User: How does a small helical protein hold on to a surface where a greasy patch sits right beside charged and polar groups? The target is the GGDEF domain-containing protein from Oscillatoriales, and the binder is a 90-residue minibinder.
Target sequence: MAESGEPLSLILCDIDYFKIYNDTYGYQGGDDCLRKVAEAICQVVKSPSDLVARYGGEEFVIILPRTDATEAMNIAEKVRLNVQQMALPFKSQKFIGLPNSIVTISLGVACTIPSANSSAEILFSEADKALYQSKREGRNCTTLSSVFNFRF
Starting binder sequence: MARRRRRRLRKQLSQLVKAAQQMMENNPEGSEATQDLVFGIVEPLIEEMLDIAEEYFDDDDEEADEDRAEIAAEARRFRRRRRRFRRRRR

A model of the two together, with the target as the first chain:
């Protein structure tokens, strides 16, 4: 008998101002940065039951089975802080408005309890909206999607 | 620049597929709903990476054709694994 009620969480991460980073340090510098950020994520998310992957140019996806919203937020914050603590230099004379002189990431978190009616597209969209909100709130932060569960 | 970007995308795809396979192997007791949701998240990411990779391919570039074929093979292996998993759970 399959167990129901176990949560699954999705975390989307994006490197803050990465286009400017590449313009400043070149593609080799950008590749080195991506590699170091990936290492920082994998230092936090070590379980073979979890998925950590890069997609697109600078985005990361983290899938956490059996992980509720509170646990996922704790993991996302550990990832954010681990990247920040690497203190990778990020200075650009052409972009004085950078809030920090180091590389940071922004994260969006969404959580659901999988069922036959679950939609991957909705869960991804919720995490993506949360990531967008983190960017709107000044970057270098984590946002949890507003999950609204109805019991029928 | 195109060659470097193609190689980077190929590595990303291979890593995504392998990570998804490892996750499934280490969650064999996962519910069908959980597995369906994971596949539903990962499969579109693979398709998006394929679409992006096509933007960097030249028609006559033999290395690009090899990269495209390799990426497509990884996507096919992932889809076959999903179908076999679902059949065993029925």
């Amino acid at each position: 008998m399959a167990e129901s009620g176990e949560p699954l969480s999705l975390i989307l991460c994006d490197i803050d101002y990465f286009k400017i980073y590449n313009d400043t340090y070149g593609y080799q510098g950008g590749d080195d940065c991506l590699r170091k950020v990936a290492e920082a994520i994998c230092q936090v998310v070590k379980s073979p039951s979890d998925l950590v992957a890069r997609y697109g140019g600078e985005e990361f996806v983290i899938i956490l089975p059996r992980t509720d919203a509170t646990e996922a937020m704790n993991i996302a914050e550990k990832v954010r802080l681990n990247v920040q603590q690497m203190a990778l230099p990020f200075k650009s004379q052409k972009f004085i408005g950078l809030p920090n002189s180091i590389v940071t990431i922004s994260l969006g978190v969404a959580c659901t309890i999988p069922s036959a009616n679950s939609s991957a597209e909705i869960l991804f969209s919720e995490a993506d909206k949360a990531l967008y909100q983190s960017k709107r709130e000044g970057r270098n932060c984590t946002t949890l999607s507003s999950v609204f569960n109805f019991r029928f | 620049m195109a060659r470097r970007r193609r190689r980077r995308l190929r590595k990303q795809l291979s890593q995504l597929v392998k990570a998804a396979q490892q996750m499934m192997e280490n969650n064999p007791e996962g519910s069908e709903a959980t597995q369906d949701l994971v596949f539903g998240i990962v499969e579109p990411l693979i398709e998006e990476m394929l679409d992006i990779a096509e933007e960097y391919f030249d028609d006559d570039d033999e290395e690009a054709d090899e990269d495209r074929a390799e990426i497509a093979a990884e996507a096919r292996r992932f889809r076959r694994r999903r179908r076999r998993f679902r059949r065993r759970r029925r």

Model: The binder has to cover the grease and still satisfy the polar rim. The target's greasy part includes L8, L10, L51, I63, P114, A120, L123 and F124. Around it lie D31, R54 and the P48–S49 loop. In the starting model, the binder's helix 1 runs along Y27, D31, R54 and L51 to that loop, while helix 2 sets L37, I41 and L45 into the grease. Nothing here was measured in a lab: the structures are computed, and each effect is called from how a structure prediction model scores the interface.

User: Take L37M+V42Y+L45V, all on the binder's helix 2. L37 packs against the target's P114, S118, A120 and L123, L45 against Y55 and F124, and V42 only grazes L51 and I63. What is the expected affinity change?

Model: A large decrease. The model no longer settles on a way to dock this mutant, so there are no new contacts to read. Tyrosine is much bulkier than valine, so crowding at 42 is one possible cause, but the three swaps can't be separated. The start remains the best design so far.

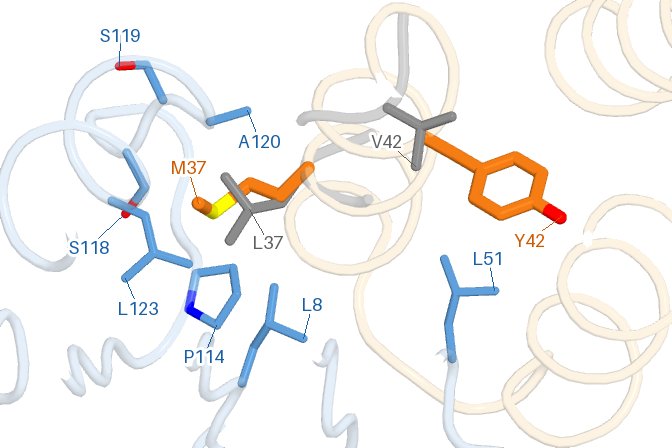
Close-up of L37M and V42Y near the target's L51, P114, A120 and L123, with the old side chains gray, the new ones orange and the target's residues blue. In every panel, a dashed line is a polar contact in that particular model; the text goes by what most predictions agree on, which may be fewer bonds.

User: Next, N26Q+I41F+L45M. At the end of helix 1, N26 touches the target's P48 and its backbone hydrogen-bonds to S49. On helix 2, I41 packs on I63 and A120, and L45 on Y55 and F124. True or false: the binder no longer binds the target as well as the best design so far?

Model: True, it is predicted to bind less well, and the start stays in place. F41 actually reaches more of the target, adding L10, L123 and F124, and M45 trades F124 for V61. But the backbone bond from 26 to S49 disappears, as does the one from N27's side chain to S49's backbone. Those lost polar contacts may outweigh the extra grease.

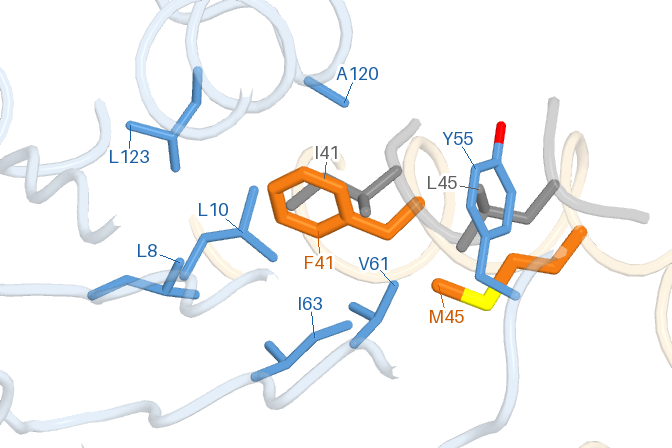
Close-up of I41F and L45M near the target's L10, Y55, V61, I63, A120 and L123.

User: What about L37R+I41E+L45I? These are the same three greasy helix 2 positions, facing the target's P114, A120, L123, I63, Y55 and F124. Is binding increased, decreased or unchanged?

Model: Decreased, by a wide margin in the prediction, with no dependable docked model left. The likely reason is that R37 and E41 would put charges among greasy target residues, though L45I came along too. The start is still the one to beat.

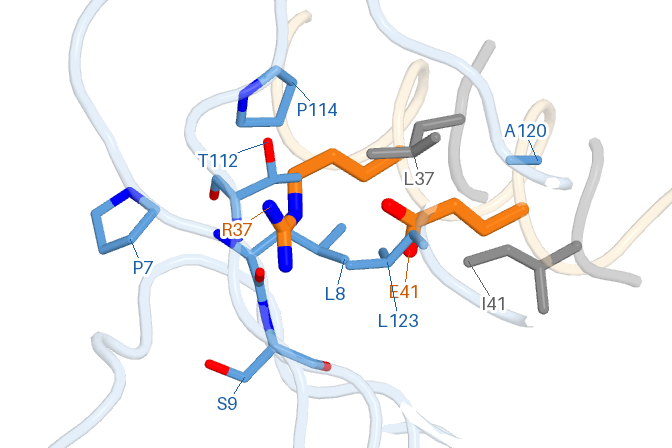
Close-up of L37R and I41E, with the mutant laid onto the earlier design's pose, near the target's L8, P114, A120 and L123.

User: Now the polar rim: R4Y+R8Q+T34A. On helix 1, R4 only brushes the target's Q28 and D31, while R8 forms a salt bridge with D31 but also sits close to the like-charged R54. On helix 2, T34 rests on P114. What affinity change is expected?

Model: An increase, so this mutant becomes the best design so far and all three swaps carry forward. Y4 now hydrogen-bonds to D31 and packs on it, Q8 lightly touches D31 and R54, and A34 still rests on P114. Plausibly, Y4 keeps a hold on D31 while the clash of charge with R54 is gone. No single swap can claim the gain.

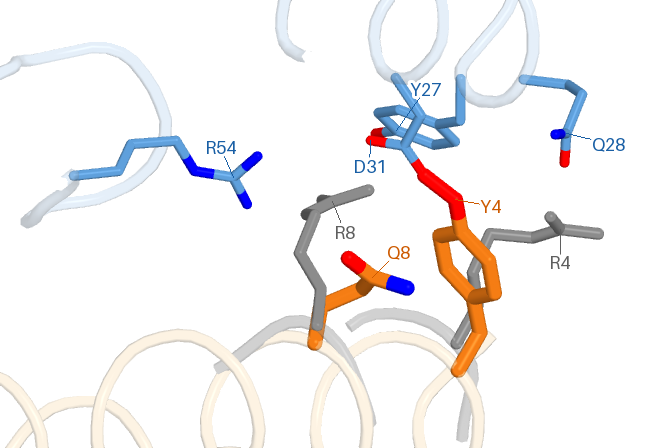
Close-up of R4Y and R8Q near the target's Y27, Q28, D31 and R54.

User: From there, M1F+Q22R+I41R. M1 packs on the target's Y27, Q22 barely reaches P48, and I41 now packs on L10, I63 and A120. True or false: it binds less well than the best design so far?

Model: True, and the predicted loss is large, with no reliable docking left. R41 would push a positive charge into a greasy pocket, which is the most suspicious of the three, though not proven guilty. The trio is dropped.

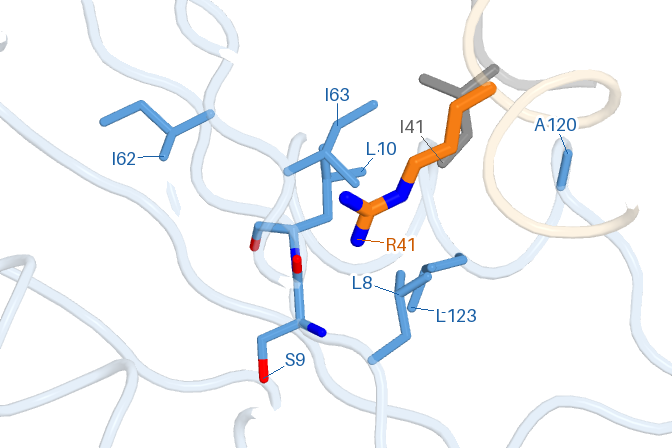
Close-up of I41R, with the mutant laid onto the earlier design's pose, near the target's L10, I63, A120 and L123.

User: And Q8E+A20E+L37N? Q8 lightly touches the target's D31 and R54, A20 just grazes L51, and L37 packs on P114, A120 and L123. How would you classify the effect?

Model: Decreased, heavily, according to the prediction, and the docked arrangement is lost. N37 would set a polar group against grease, and E8 would bring a negative charge near D31. Either could contribute, as could E20. The best design so far is unchanged.

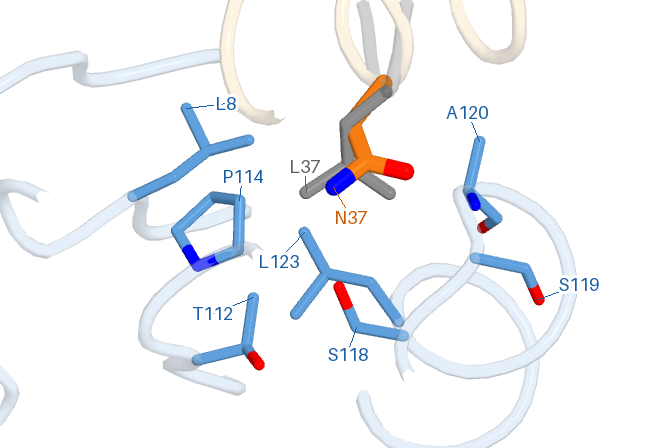
Close-up of L37N near the target's L8, P114, A120 and L123.

User: Try M1F+E32M+V38I. M1 packs on the target's Y27, E32 has no steady contact, and V38 packs on I63. What is the expected affinity change?

Model: None to speak of, so these swaps aren't adopted. F1 still packs on Y27, M32 touches nothing steadily, and I38 moves from I63 to L8. The binder's L16 gains L51, while N27 loses its hold on S49. These gains and losses may simply cancel.

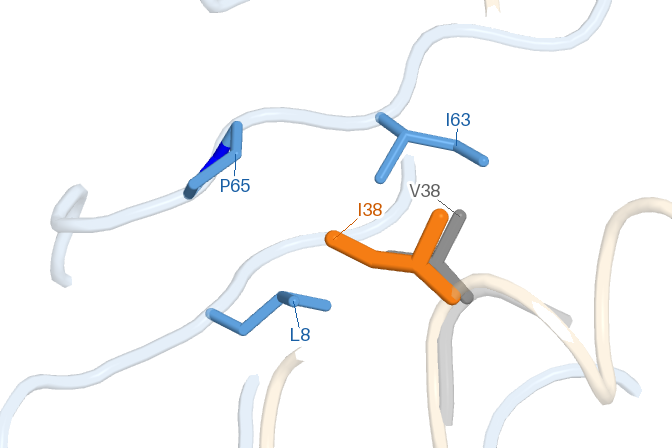
Close-up of V38I near the target's L8, I63 and P65.

User: Then Q12M+M49I+D65A. Q12, on helix 1, packs on the target's R54. M49, on helix 2, packs on Y55. D65, on helix 3, has no steady contact. True or false: the mutant binds less well than the best design so far?

Model: False; it is predicted to bind better, and it becomes the best design so far with all three swaps kept. M12 lies on both R54 and Y55, I49 only skims them, and A65 still touches nothing. A greasy side chain at 12 probably suits Y55's ring better than a polar one, but the swaps weren't tested apart.

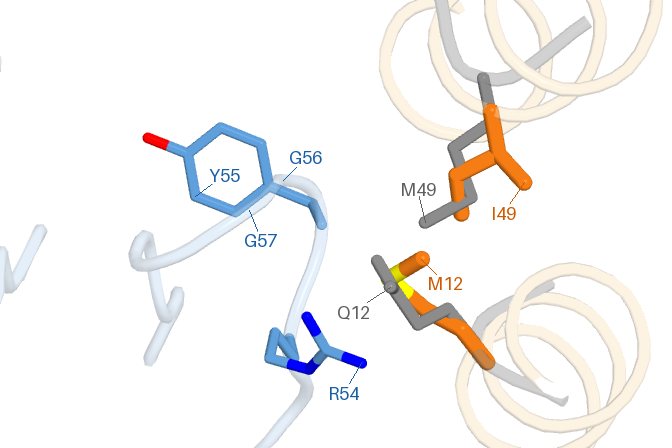
Close-up of Q12M and M49I near the target's R54, Y55, G56 and G57.

User: What of L16I+A19L+A20S, all on helix 1? L16 packs on the target's A53, A19 on L51, and A20 barely meets L51. Increased, decreased or unchanged?

Model: Decreased, and strongly, by the prediction; the swaps are discarded. L19 gains A53, but I16 now only grazes L51 and A53, and N27 loses S49 and P65. The larger side chain at 19 may disturb the fit, though the contacts alone don't account for so big a drop.

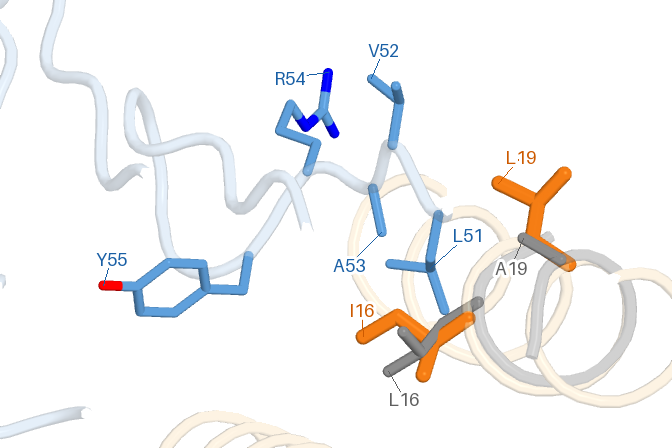
Close-up of L16I and A19L near the target's L51, A53, R54 and Y55.

User: Consider K11E+M23L+F57I. Neither K11 nor F57 touches the target steadily, while M23 packs on its S49, D50, L51, I63 and P65. What change in affinity do you expect?

Model: Essentially none, so the best design so far stands. L23 keeps all those contacts but S49. Y4 swaps its bond to D31 for one to G57's backbone, Q8 picks up D31, and M1 leaves Y27. Leucine and methionine are both greasy, which may be why 23 tolerates the change.

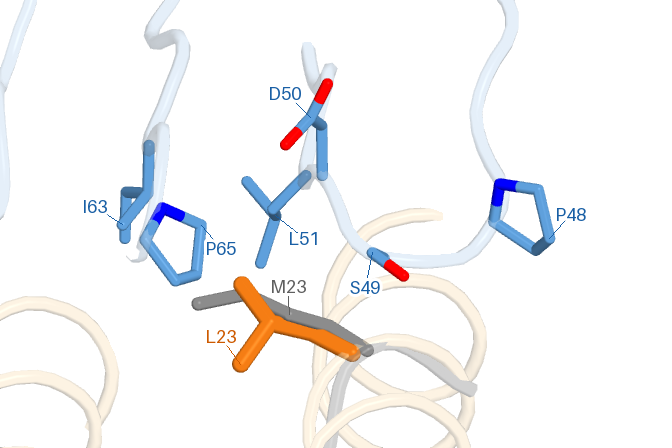
Close-up of M23L near the target's S49, D50, L51, I63 and P65.

User: Now E29D+L37E+V38P. E29 has no steady contact, L37 packs on the target's L8, P114, A120 and L123, and V38 on I63. True or false: binding is weaker than in the best design so far?

Model: True, much weaker in the prediction, with no trustworthy pose. E37 would bring charge into grease, and proline tends to break a helix, so there are two suspects and no way to choose. Nothing is carried forward.

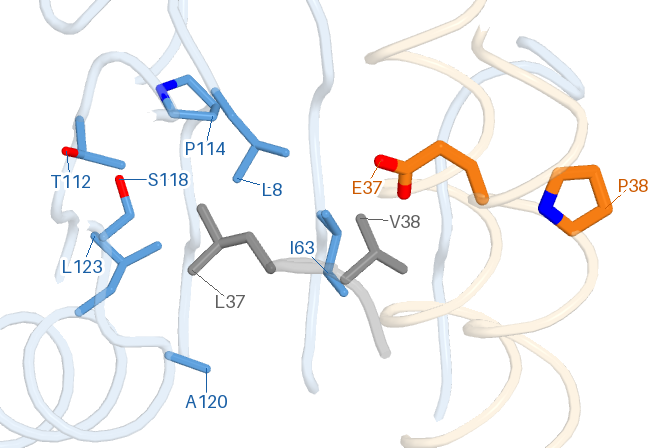
Close-up of L37E and V38P, with the mutant laid onto the earlier design's pose, near the target's L8, I63, P114, A120 and L123.

User: If grease is wanted at 37, how about R5M+L37W+E48D? R5 barely touches the target's Y27, L37 has the same four neighbors, and E48 sits near the like-charged E59. How is binding affected?

Model: Decreased, again by a lot as modelled, and the docking falls apart. Tryptophan is greasy but far larger than leucine, so it may not fit. R5M and E48D cloud that reading. The best design so far holds.

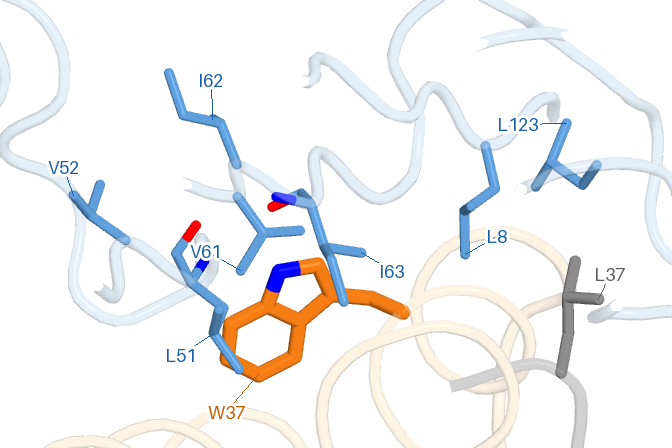
Close-up of L37W, with the mutant laid onto the earlier design's pose, near the target's L8, L51, I63 and L123.

User: And R5F+A19F+G40Y? R5 barely touches the target's Y27, A19 packs on L51, and G40 just meets A120. What is the expected affinity change?

Model: A marked decrease, with no stable docked model to inspect. Rings replace two very small residues, A19 and G40, so crowding is a fair guess, with the blame unassigned. The mutant is set aside.

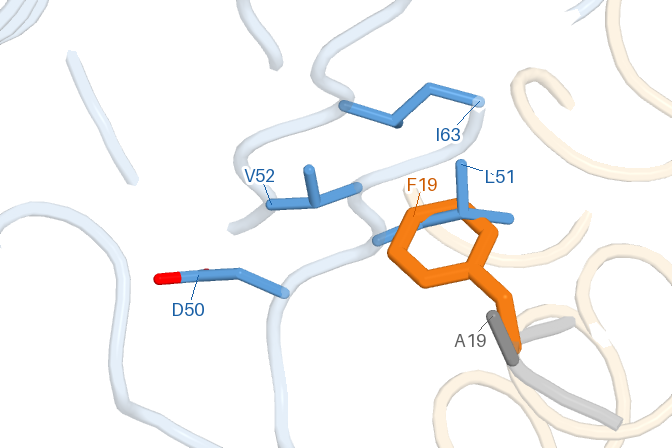
Close-up of A19F, with the mutant laid onto the earlier design's pose, near the target's D50, L51, V52 and I63.

User: Then Y4F+L37M+I41N. Y4 hydrogen-bonds to the target's D31, L37 packs on L8, P114, A120 and L123, and I41 on I63 and A120. True or false: it binds less well than the best design so far?

Model: True, with a large predicted loss and no clear pose. F4 lacks the hydroxyl that tyrosine can offer D31, and N41 is polar in a greasy spot; which matters more can't be told. The best design so far stays.

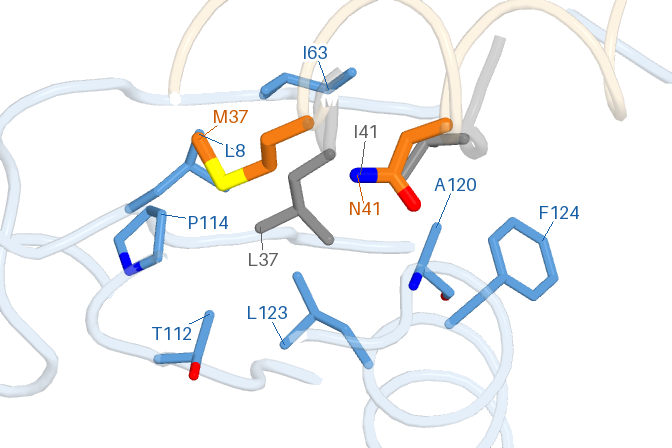
Close-up of Y4F's companions L37M and I41N, with the mutant laid onto the earlier design's pose, near the target's L8, I63, P114, A120 and L123.

User: Finally for me, K11E+N26S+P44I. K11 and P44 have no steady contact, while N26 touches the target's P48 and its backbone bonds to S49. Increased, decreased or unchanged?

Model: Increased, by the prediction, and all three swaps are kept. I44 now packs on A120, E121 and F124. S26's side chain hydrogen-bonds to P48's backbone and touches S49, while E11 still meets nothing. New greasy contact from 44 is a likely contributor, but the swaps came together.

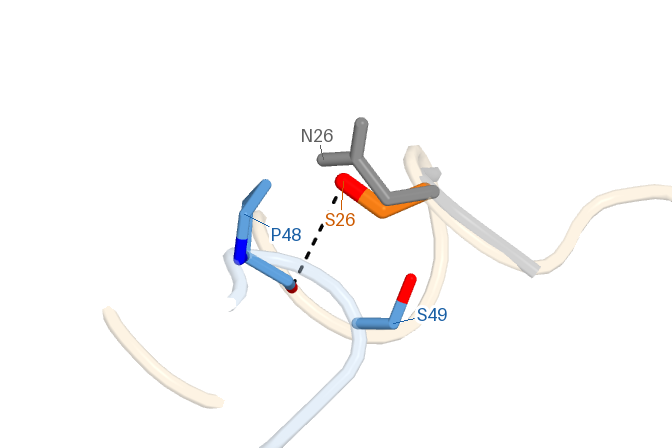
Close-up of N26S near the target's P48 and S49.

User: So which design ends up on top, and what does this target want?

Model: This last mutant is the overall best, predicted to bind far better than the start.
Final binder sequence: MARYRRRQLREMLSQLVKAAQQMMESNPEGSEAAQDLVFGIVEILIEEILDIAEEYFDDDDEEAAEDRAEIAAEARRFRRRRRRFRRRRR

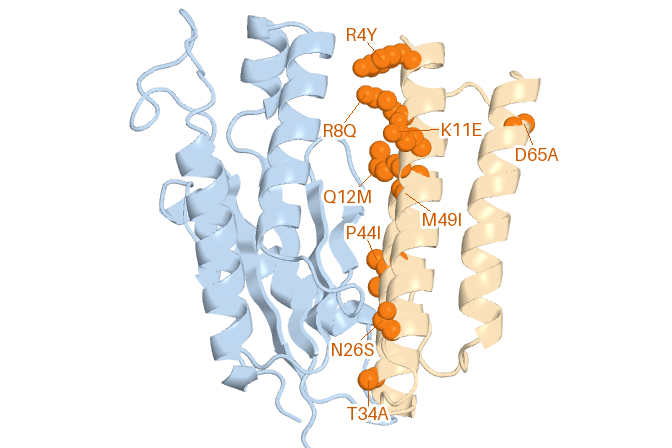
The whole final complex, with the target pale blue, the binder pale orange, and the side chains that differ from the start shown as orange spheres.

Model: The predictions favor a greasy helix 2. Its L37, I41, I44 and L45 cover the target's I63, P114, A120, L123 and F124, along with Y55 and V61. Every mutant that changed 37, 41 or 45 lost ground, whether the new residue was charged, polar or just a different greasy one, though always in company. So leucine at 37 and 45 and isoleucine at 41 look safest.

On helix 1, keep L16 and a small A19 against L51 and A53, and something greasy at 23, where leucine and methionine score alike. Methionine at 12 suits R54 and Y55. At the rim, Y4 and an uncharged Q8 can both hydrogen-bond to D31, while S26 and N27 serve the P48–S49 loop. Avoid charge in the grease, and be wary of bulk at 19. These remain leanings, since swaps were never tested singly, and real binding is unknown.